# Side-chain replacements in a nanobody designed against MoaC

The target is the probable cyclic pyranopterin monophosphate synthase (MoaC) from Pyrobaculum aerophilum.

Target sequence: MIVDISKKPDVFRYARASANADVKKCNTAVAAKAATVASRYLPFLHPLPLSATAWCKDGKFYVEGIAHWQTGVEMDVLFGVLVGLLGSGAVKIENLRVEIKQKQTTPPIIENVNTSEAPITREGDLVASAYGRMKVVNLDIVKNPVEKGHPIYAAQTAAALNAKRLCELLGGPCPSVQHFKIEIITSDSVEVRTFIKARDITPAPEALFSAGVALLTIWDMIKKYEKDENGQYPYTYISELHLD

Starting nanobody, numbered sequentially along the chain: EVQLVESGGGLVQPGGSLTLSCAASGFTFSSYWLAWYRQAPGKKRELVAGISSGGDTLYMDSVKGRFTISRDNAKNSVYLQMNSLRAEDTAVYYCAAEWGDSYIDYWGQGTLVTVSS

Co-folded model of the target and the binder:
């Protein structure tokens, strides 16, 4: 379900997300663009007119965004970080998190950063597997239907659809997917494992992307229960996301 | 001025019952998601139960079957009926209100519930 926000007022919505990854060049143009279209990929996000910027510093990749709109932008900037890192060739991503989100009555200042683009390399095996882990406060909520639907079933569906869609964001050749499998389990955290076979080029970026999309779909569906008293996510983040 | 004012906390023996009330003012109550959170000493604040503007309820597993959340939009009030109380239910209980799925817009000041012999 896309939640009814028809009576919610417009305010300035700001968020900044980050993750750690060891990449040679940062594809900040892809990240900023992906954030602006995140609602096309994460099934329960409301579309909004996002302005986004991205940068790298000291082994961290950042995306921040602003909209004068009815809904927050934290999921959009998280998606931007995920796609930007995949577009930068990352095979291991750590601590994908919301650093801050805010409502404001005046426009926040977005820093001017250099935007760059790097081609993604499609070298590798035609079979790929990825693992992801997300820390959450409310594991019970993940296991049960919420207002938006069942988080696990929605995440499985979103991941399967998105396994074929990363190339829309990155450009270049798309793997011909022959098989996709996903397993989501809840232990002391939410864990996901994806498996993809492709005919022609490595699906390694798609294995990571589909795992990340599964976790972000769950996060989006439970986010009102994960926020602290200040509207922040101090205990909710994707701690690891990597190829097997 | 927005206010959420909790009442009904107190000392109760294990197995006992309490009803918490939260009276709201200063916003369009009927449009908000309402919830009860609690914070035990040395612990982080946690969700206990929530109720949507449409009346759909959500309970944490630790309280399911024992606690019941309800709302009365005519009285701008949300309630938590707590039955079969246990020592681990001892906490400060907070009323919270949220529009949409953003973040908690308003918090109450809290009411203490102590469950001990």
């Amino acid at each position: 379900m896309i939640v009814d926000i028809s009576k919610k007022p417009d305010v300035f919505r700001y968020a900044r997300a980050s993750a750690n990854a060891d990449v040679k060049k940062c594809n900040t143009a892809v990240a900023a663009k992906a954030a602006t279209v995140a609602s096309r990929y994460l099934p329960f996000l409301h579309p909004l007119p996002l302005s986004a910027t991205a940068w790298c510093k000291d082994g961290k990749f950042y995306v921040e965004g602003i909209a004068h709109w009815q809904t927050g932008v934290e999921m959009d900037v998280l998606f931007g970080v995920l796609v930007g890192l995949l577009g930068s060739g990352a095979v291991k991503i750590e601590n994908l998190r919301v650093e801050i989100k805010q409502k404001q009555t005046t426009p926040p200042i977005i820093e001017n950063v250099n935007t760059s683009e790097a081609p993604i390399t499609r070298e590798g095996d035609l079979v790929a597997s990825a693992y992801g882990r997300m820390k959450v406060v409310n594991l019970d909520i993940v296991k049960n239907p919420v207002e938006k639907g069942h988080p696990i079933y929605a995440a499985q569906t979103a991941a399967a659809l998105n396994a074929k869609r990363l190339c829309e964001l990155l450009g270049g050749p798309c793997p011909s997917v022959q098989h996709f499998k996903i397993e989501i389990i809840t232990s002391d955290s939410v864990e996901v494992r994806t498996f993809i076979k492709a005919r022609d080029i490595t699906p390694a970026p798609e294995a990571l992307f589909s795992a990340g999309v599964a976790l972000l779909t769950i996060w989006d569906m439970i986010k009102k229960y994960e926020k602290d008293e200040n509207g922040q996510y101090p205990y909710t983040y994707i701690s690891e996301l990597h190829l097997d | 001025e927005v206010q959420l004012v909790e009442s009904g906390g107190g000392l109760v023996q294990p197995g006992g019952s309490l009803t918490l009330s939260c009276a709201a003012s200063g916003f369009t109550f009927s449009s908000y998601w309402l919830a009860w959170y609690r914070q035990a000493p040395g612990k982080k604040r946690e969700l206990v139960a929530g109720i949507s503007s449409g009346g759909d309820t959500l309970y944490m597993d630790s309280v399911k079957g024992r606690f019941t959340i309800s709302r009365d939009n005519a009285k701008n009030s949300v309630y938590l009926q707590m039955n079969s109380l246990r020592a681990e239910d001892t906490a400060v209980y907070y009323c919270a209100a949220e529009w949409g799925d953003s973040y908690i817009d308003y918090w109450g000041q809290g009411t203490l519930v102590t469950v001990s012999s």

Every structure here is a model, and every binding outcome is predicted from the modelled interface rather than measured.

## Variant 1: W99E

The first replacement swaps W99 in the binder's CDR3 for glutamate. The starting design has no reliable pose, so the tryptophan has no contacts to report. The change is predicted to be neutral: the variant cannot be placed on the target either, and the starting design stays.

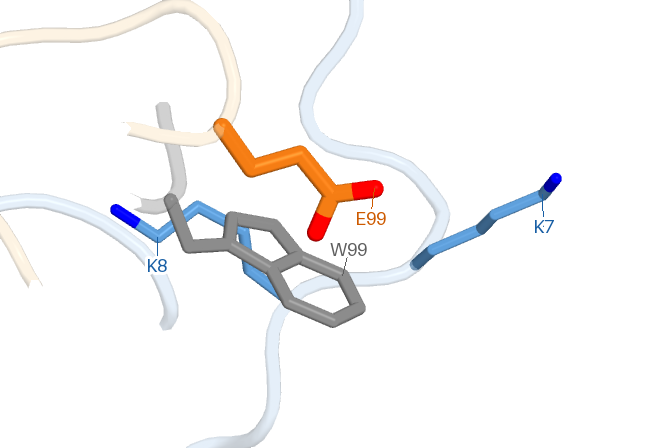
W99E near target K7 and K8, with the old side chain in gray, the new one in orange and target residues in blue. Each close-up shows one of several predicted models, with close polar atoms joined by dashes; the text follows the consensus of the predictions, so the two can differ.

## Variant 2: S102Y

Further along CDR3, S102, also without assignable contacts, becomes tyrosine. Computed binding stays just as poor. The added ring produces no dependable pose and is not kept.

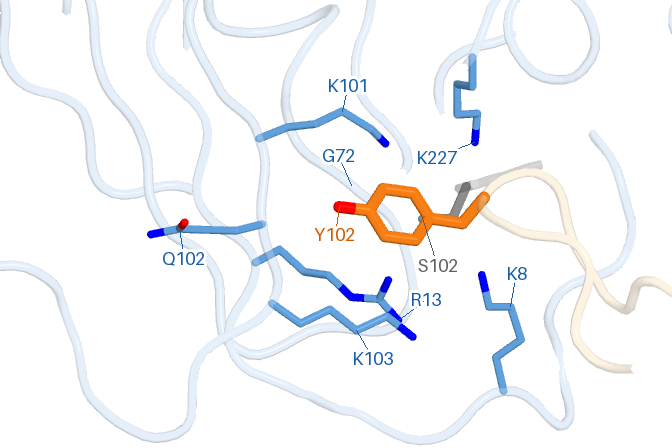
S102Y with target residues including K8, R13, K101 and K227.

## Variant 3: L58Y and W99Y

Tyrosine replaces both L58 in CDR2 and W99 in CDR3, neither of which has known partners. The pair is predicted to be neutral. There is still no trustworthy interface to interpret, and the starting sequence remains the reference.

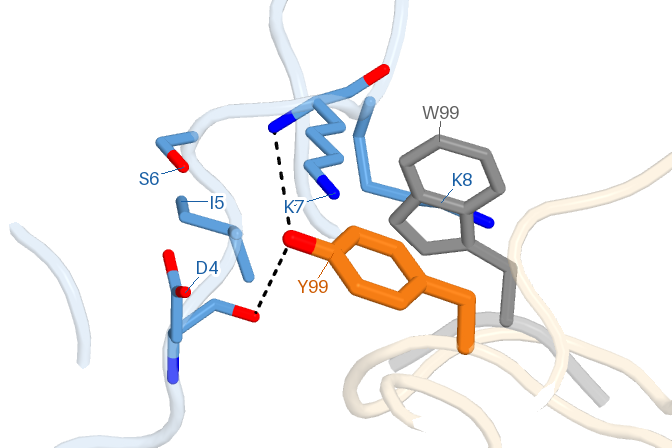
W99Y beside the target stretch from D4 to K8.

## Variant 4: W99Y

Binder W99 now becomes tyrosine on its own, with L58 left in place. Computed binding goes up sharply, making this the best design so far.

A defined pose appears, with Y99 resting against target K7 and K8. Its smaller ring may fit along the lysines' hydrocarbon stems better than tryptophan does, while offering a flat surface that glutamate lacks. Variant 3 differs only by L58Y, so that replacement cancels the predicted gain.

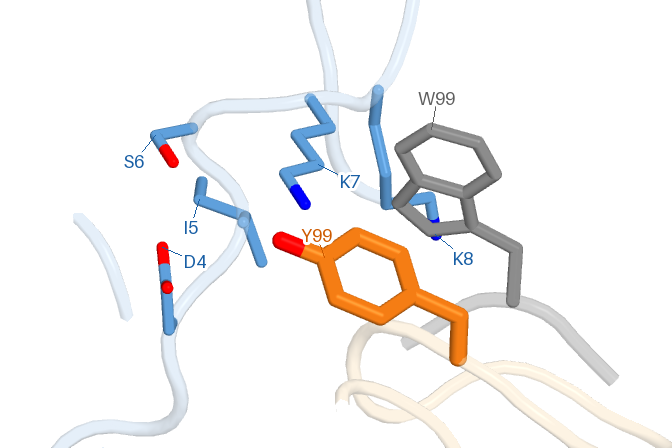
W99Y with target D4, I5, S6, K7 and K8.

## Variant 5: S52H and S102D

In CDR2, S52 grazes target E147 and becomes histidine. In CDR3, S102 brushes target K8, K224 and K227 and becomes aspartate. The combination is predicted to be beneficial, and both replacements carry forward.

H52 lies against target E147 and K224 and hydrogen-bonds to Y225. D102 forms salt bridges with target K8 and R13, plus backbone hydrogen bonds to K101 and K227. Nearby, binder Y103 gains hydrogen bonds to the target backbone, while binder D101 loses its salt bridge to target K223. An acid plausibly suits this basic patch, though the two replacements share the credit.

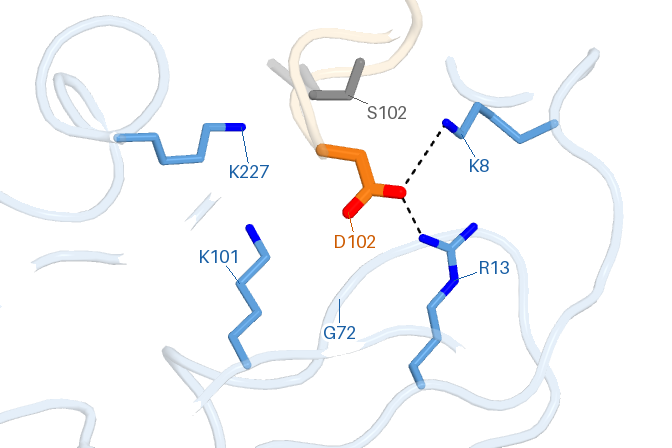
S102D among target K8, R13, G72, K101 and K227.

## Variant 6: Y99E

Glutamate replaces binder Y99, which contacts target I5, K7 and K8 and makes backbone-mediated hydrogen bonds with both lysines. Computed binding drops steeply, so Y99 stays.

The model no longer settles on a pose. Neighbouring lysines might seem to invite an acid, but this position probably depends more on ring packing than on charge.

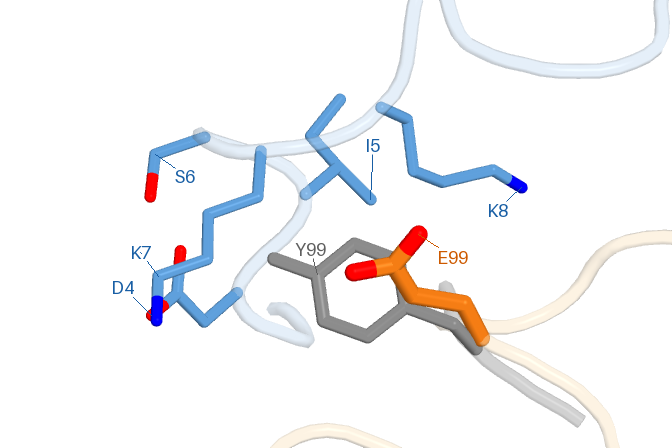
Y99E alongside target residues D4 through K8.

## Variant 7: H52S, E98D and D102S

Binder H52, which contacts target E147, K224 and Y225, reverts to serine, as does D102, the partner of target K8 and R13. Binder E98, salt-bridged to target K224 and K227, shortens to aspartate. The set is predicted to be strongly deleterious and is dropped.

No reliable pose remains. Removing one acid and shortening another may undermine CDR3's charge pairing, but no single replacement can be blamed.

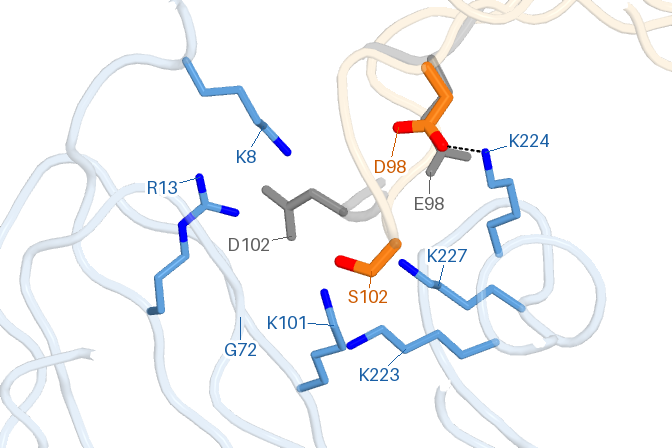
D102S and E98D with target residues including K8, R13, K224 and K227.

## Variant 8: W33D, G50Y and L58V

W33 in CDR1, lying against target K224 and Y225, becomes aspartate. In CDR2, G50, with no consistent contact, becomes tyrosine, and L58, touching target I141 and Y225, becomes valine. Computed binding goes up by a large margin, and all three are kept.

Y50 now covers target K224 and Y225, while D33 forms a salt bridge with that lysine despite sitting near the target's acidic E147. V58 retains the leucine's partners. Binder Y99 gains a hydrogen bond to target D4, and binder E98 loses its bridge to target K224. One reading is a handover, in which position 50 takes on the aromatic packing and frees position 33 to supply a charge.

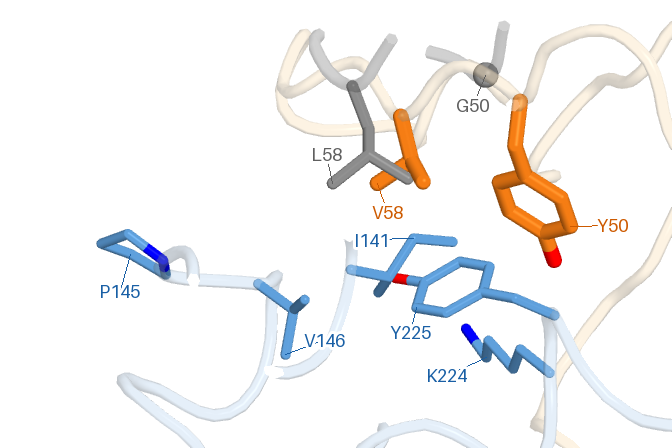
L58V and G50Y near target I141, P145, V146, K224 and Y225.

## Variant 9: Y50D, Y99R and Y103S

Three binder tyrosines become aspartate, arginine and serine, respectively. Y50 covers target K224 and Y225, Y99 lies along the target's N-terminal segment, and Y103 contacts target K101, Q102, K103, N230 and G231. The predicted effect is strongly deleterious, and the tyrosines stay.

The variant has no dependable pose, probably because it strips aromatic packing from three patches at once.

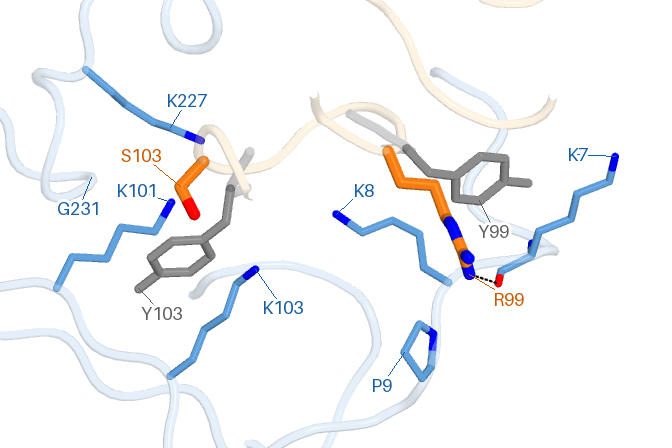
Y103S and Y99R with target residues including K7, K8, K101 and K103.

## Variant 10: H52S, D56S and D102S

Serine replaces three binder residues: H52, hydrogen-bonded to target E147 and Y225; D56, which has no regular partner; and D102, bridged to target K8 and R13. Computed binding falls far below the best design so far.

S52 keeps the bond to target E147 and S102 keeps the backbone hydrogen bonds, but the aspartate's salt bridges vanish. Their loss is a plausible cause, although position 52 also lets go of target Y225.

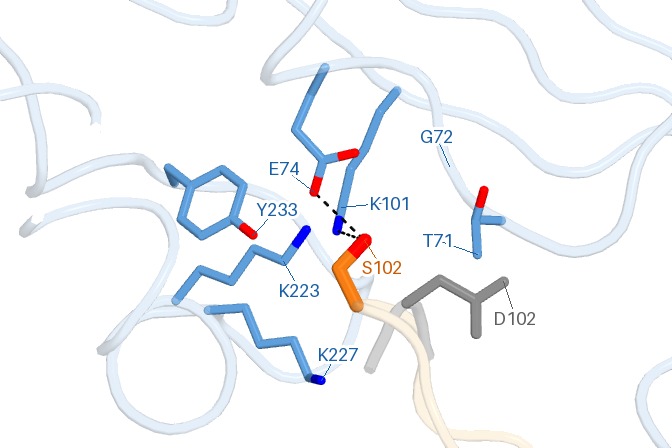
D102S with target residues including T71, G72, K101 and K227.

## Variant 11: H52S, D56R and D61K

Binder H52, bonded to target E147 and Y225, becomes serine, and the unengaged D56 becomes arginine. Framework D61, which sits against the like-charged target D140, becomes lysine. Together they are predicted to be slightly beneficial, and they carry forward.

S52 still bonds to target E147, R56 leans on target V146 and E147, and K61 only grazes target D140. New packing and relief of acid-to-acid repulsion may outweigh the histidine's lost contacts.

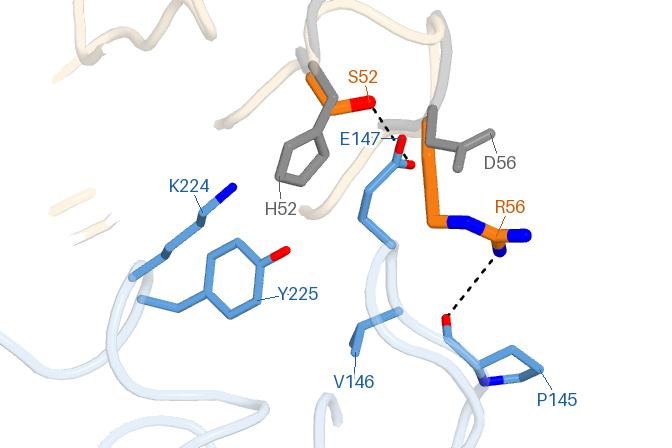
H52S and D56R near target P145, V146, E147, K224 and Y225.

## Variant 12: R56N, T57I and D101Y

Binder R56, resting on target V146 and E147, becomes asparagine, and T57, without a stable contact, becomes isoleucine. Tyrosine replaces binder D101, which touches target V3 and K224 and forms salt bridges with K148 and K223. Computed binding goes down sharply, so the variant is discarded.

N56 touches only target E147, and I57 stays unengaged. Y101 hydrogen-bonds to target E147 and K224 but cannot form salt bridges, and binder Y99 loses its hold on target D4 and S6. The missing charge is a reasonable suspect.

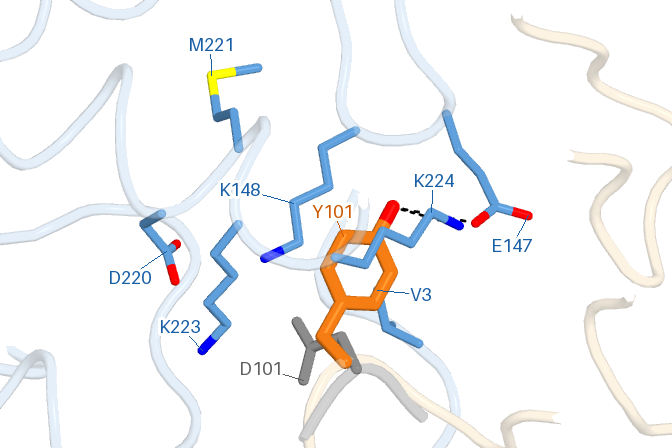
D101Y among target residues including V3, E147, K148, K223 and K224.

## Variant 13: S52Y, R56L and D102I

Binder S52 and R56, both contacting target E147, become tyrosine and leucine. Binder D102, paired with target K8 and R13, becomes isoleucine. This is predicted to be highly deleterious, and none is kept.

The binder can no longer be placed with confidence. Isoleucine cannot pair with the basic patch, and tyrosine might crowd position 52, but these effects cannot be separated.

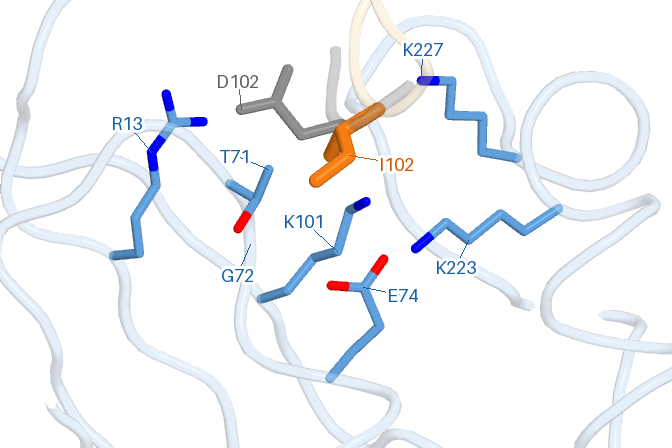
D102I with target residues including R13, K101, K223 and K227.

## Variant 14: R56S and Y99W

Serine replaces binder R56, which lies against target V146 and E147. Tryptophan replaces binder Y99, which hydrogen-bonds to target D4 and S6 and contacts I5, K7 and K8. Computed binding takes a large fall, leaving the best design so far unchanged.

S56 hardly reaches target E147. W99 touches target K7, K8 and P9 but gives up D4, I5 and S6. This fits the preference for tyrosine in variant 4, though lost packing at position 56 may contribute.

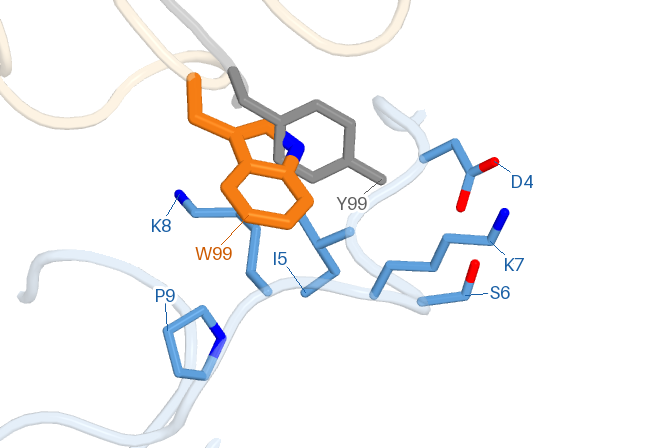
Y99W beside target residues D4 through P9.

## Variant 15: R56N, T57I, K61P, D101E and Y103F

Binder R56, on target V146 and E147, becomes asparagine; the unengaged T57 becomes isoleucine; and K61, grazing target D140, becomes proline. In CDR3, D101, bridged to target K148 and K223, becomes glutamate, and Y103, bonded to the backbone of target K101 and Q102, becomes phenylalanine. Computed binding edges up, and all five carry forward.

E101 preserves both salt bridges, and F103 keeps the ring's packing without the hydrogen bonds. N56 retains the arginine's partners, I57 finds none, and P61 brushes target N138. These contacts do not explain the small gain. However, variant 12 also contains R56N and T57I, which strengthens the suspicion against D101Y.

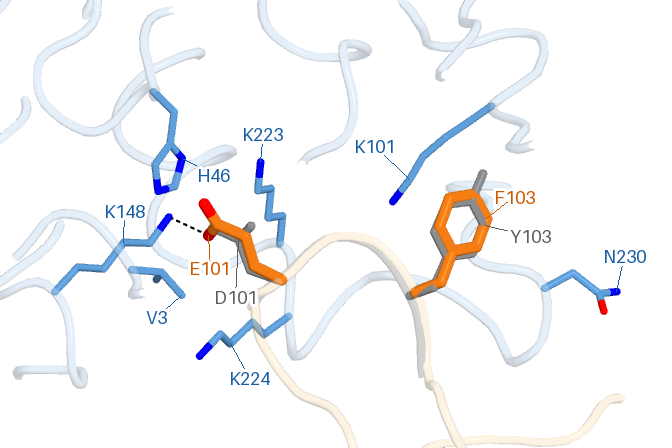
D101E and Y103F with target residues including K101, K148, K223 and N230.

## Variant 16: S53E

S53 in CDR2, in slight contact with target E147, becomes glutamate. Computed binding probably goes down, and the serine stays.

E53 puts a negative charge beside target E147, and binder S52 loses its hydrogen bond to that residue. Repulsion would account for the apparent decline.

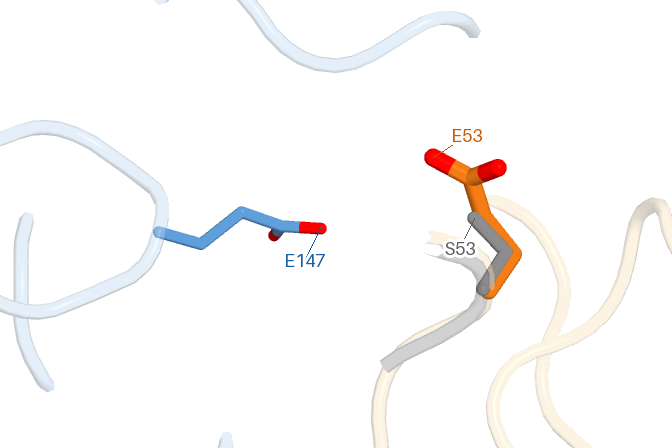
S53E next to target E147.

## Variant 17: P61K and E98D

Binder P61, just touching target N138, becomes lysine, while binder E98, paired with target K227, becomes aspartate. The prediction is roughly neutral, so neither is adopted.

K61 forms a salt bridge with target D140, and D98 keeps the one with target K227. Binder E101 loses its bridge to target K223, so gains and losses may cancel.

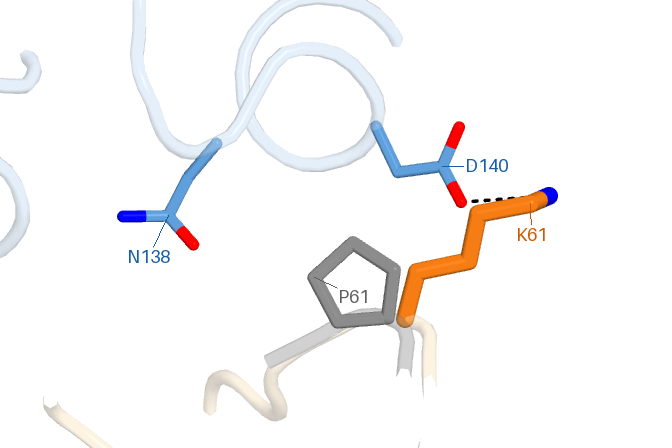
P61K near target N138 and D140.

## Variant 18: P61Q

Glutamine replaces binder P61 at its glancing contact with target N138. Computed binding is essentially unchanged, and proline remains.

Q61 only skims target N138 and D140, and contacts gained elsewhere bring no net benefit. This peripheral position appears tolerant.

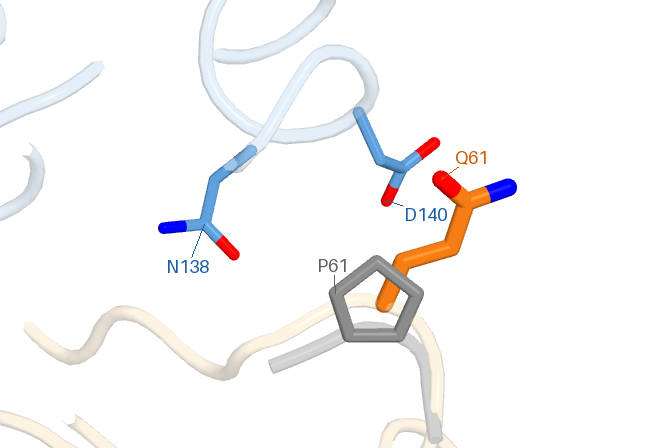
P61Q beside target N138 and D140.

## Variant 19: S52N

Binder S52, hydrogen-bonded to target E147, becomes asparagine. The replacement is predicted to be slightly beneficial and is kept.

N52 hydrogen-bonds to both E147 and Y225 of the target, as histidine did, and binder G100 regains a backbone hydrogen bond to target K224. The amide probably spans a gap that serine is too short to cross.

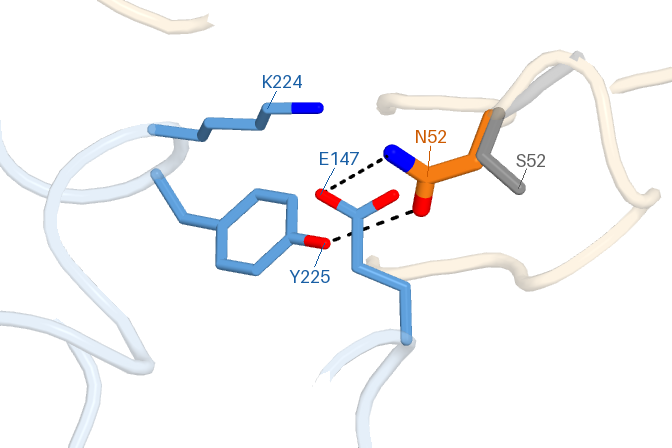
S52N with target E147, K224 and Y225.

## The resulting design

Variant 19 is the best overall, with a confidently modelled interface and computed binding far above the start. It carries W33D, G50Y, S52N, D56N, T57I, L58V, D61P, W99Y, D101E, S102D and Y103F.

Final sequence: EVQLVESGGGLVQPGGSLTLSCAASGFTFSSYDLAWYRQAPGKKRELVAYINSGGNIVYMPSVKGRFTISRDNAKNSVYLQMNSLRAEDTAVYYCAAEYGEDFIDYWGQGTLVTVSS

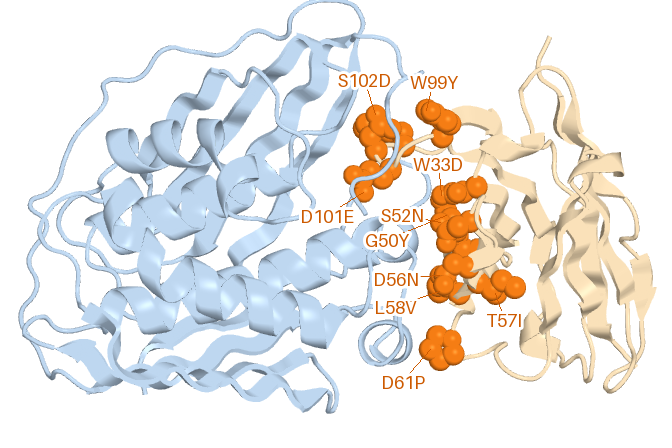
The final complex, with the target in pale blue, the binder in pale orange and side chains that differ from the start as orange spheres.

## What this target wants from a binder

The predictions favor acids facing the target's many basic side chains. Binder D102 pairs with target K8 and R13, and either acid at binder position 101 pairs with target K148 and K223. Binder D33, E98 and D105 add bridges to target K224, K227 and K8, respectively.

They also favor aromatic packing among those charges. Tyrosine at binder position 99 has the clearest support from single replacements. Binder Y50, on target K224 and Y225, and a tyrosine or phenylalanine at binder position 103 also appear useful, though both are tested only in combinations. In CDR2, the models prefer a compact hydrogen-bonding residue such as asparagine at 52 and accept leucine or valine at 58. Framework position 61 tolerates proline, glutamine or lysine.

On the binder, the predictions argue against glutamate or tryptophan at 99, tyrosine at 58, combinations that remove the acid at 101 or 102, and probably an acid at 53, where it faces target E147.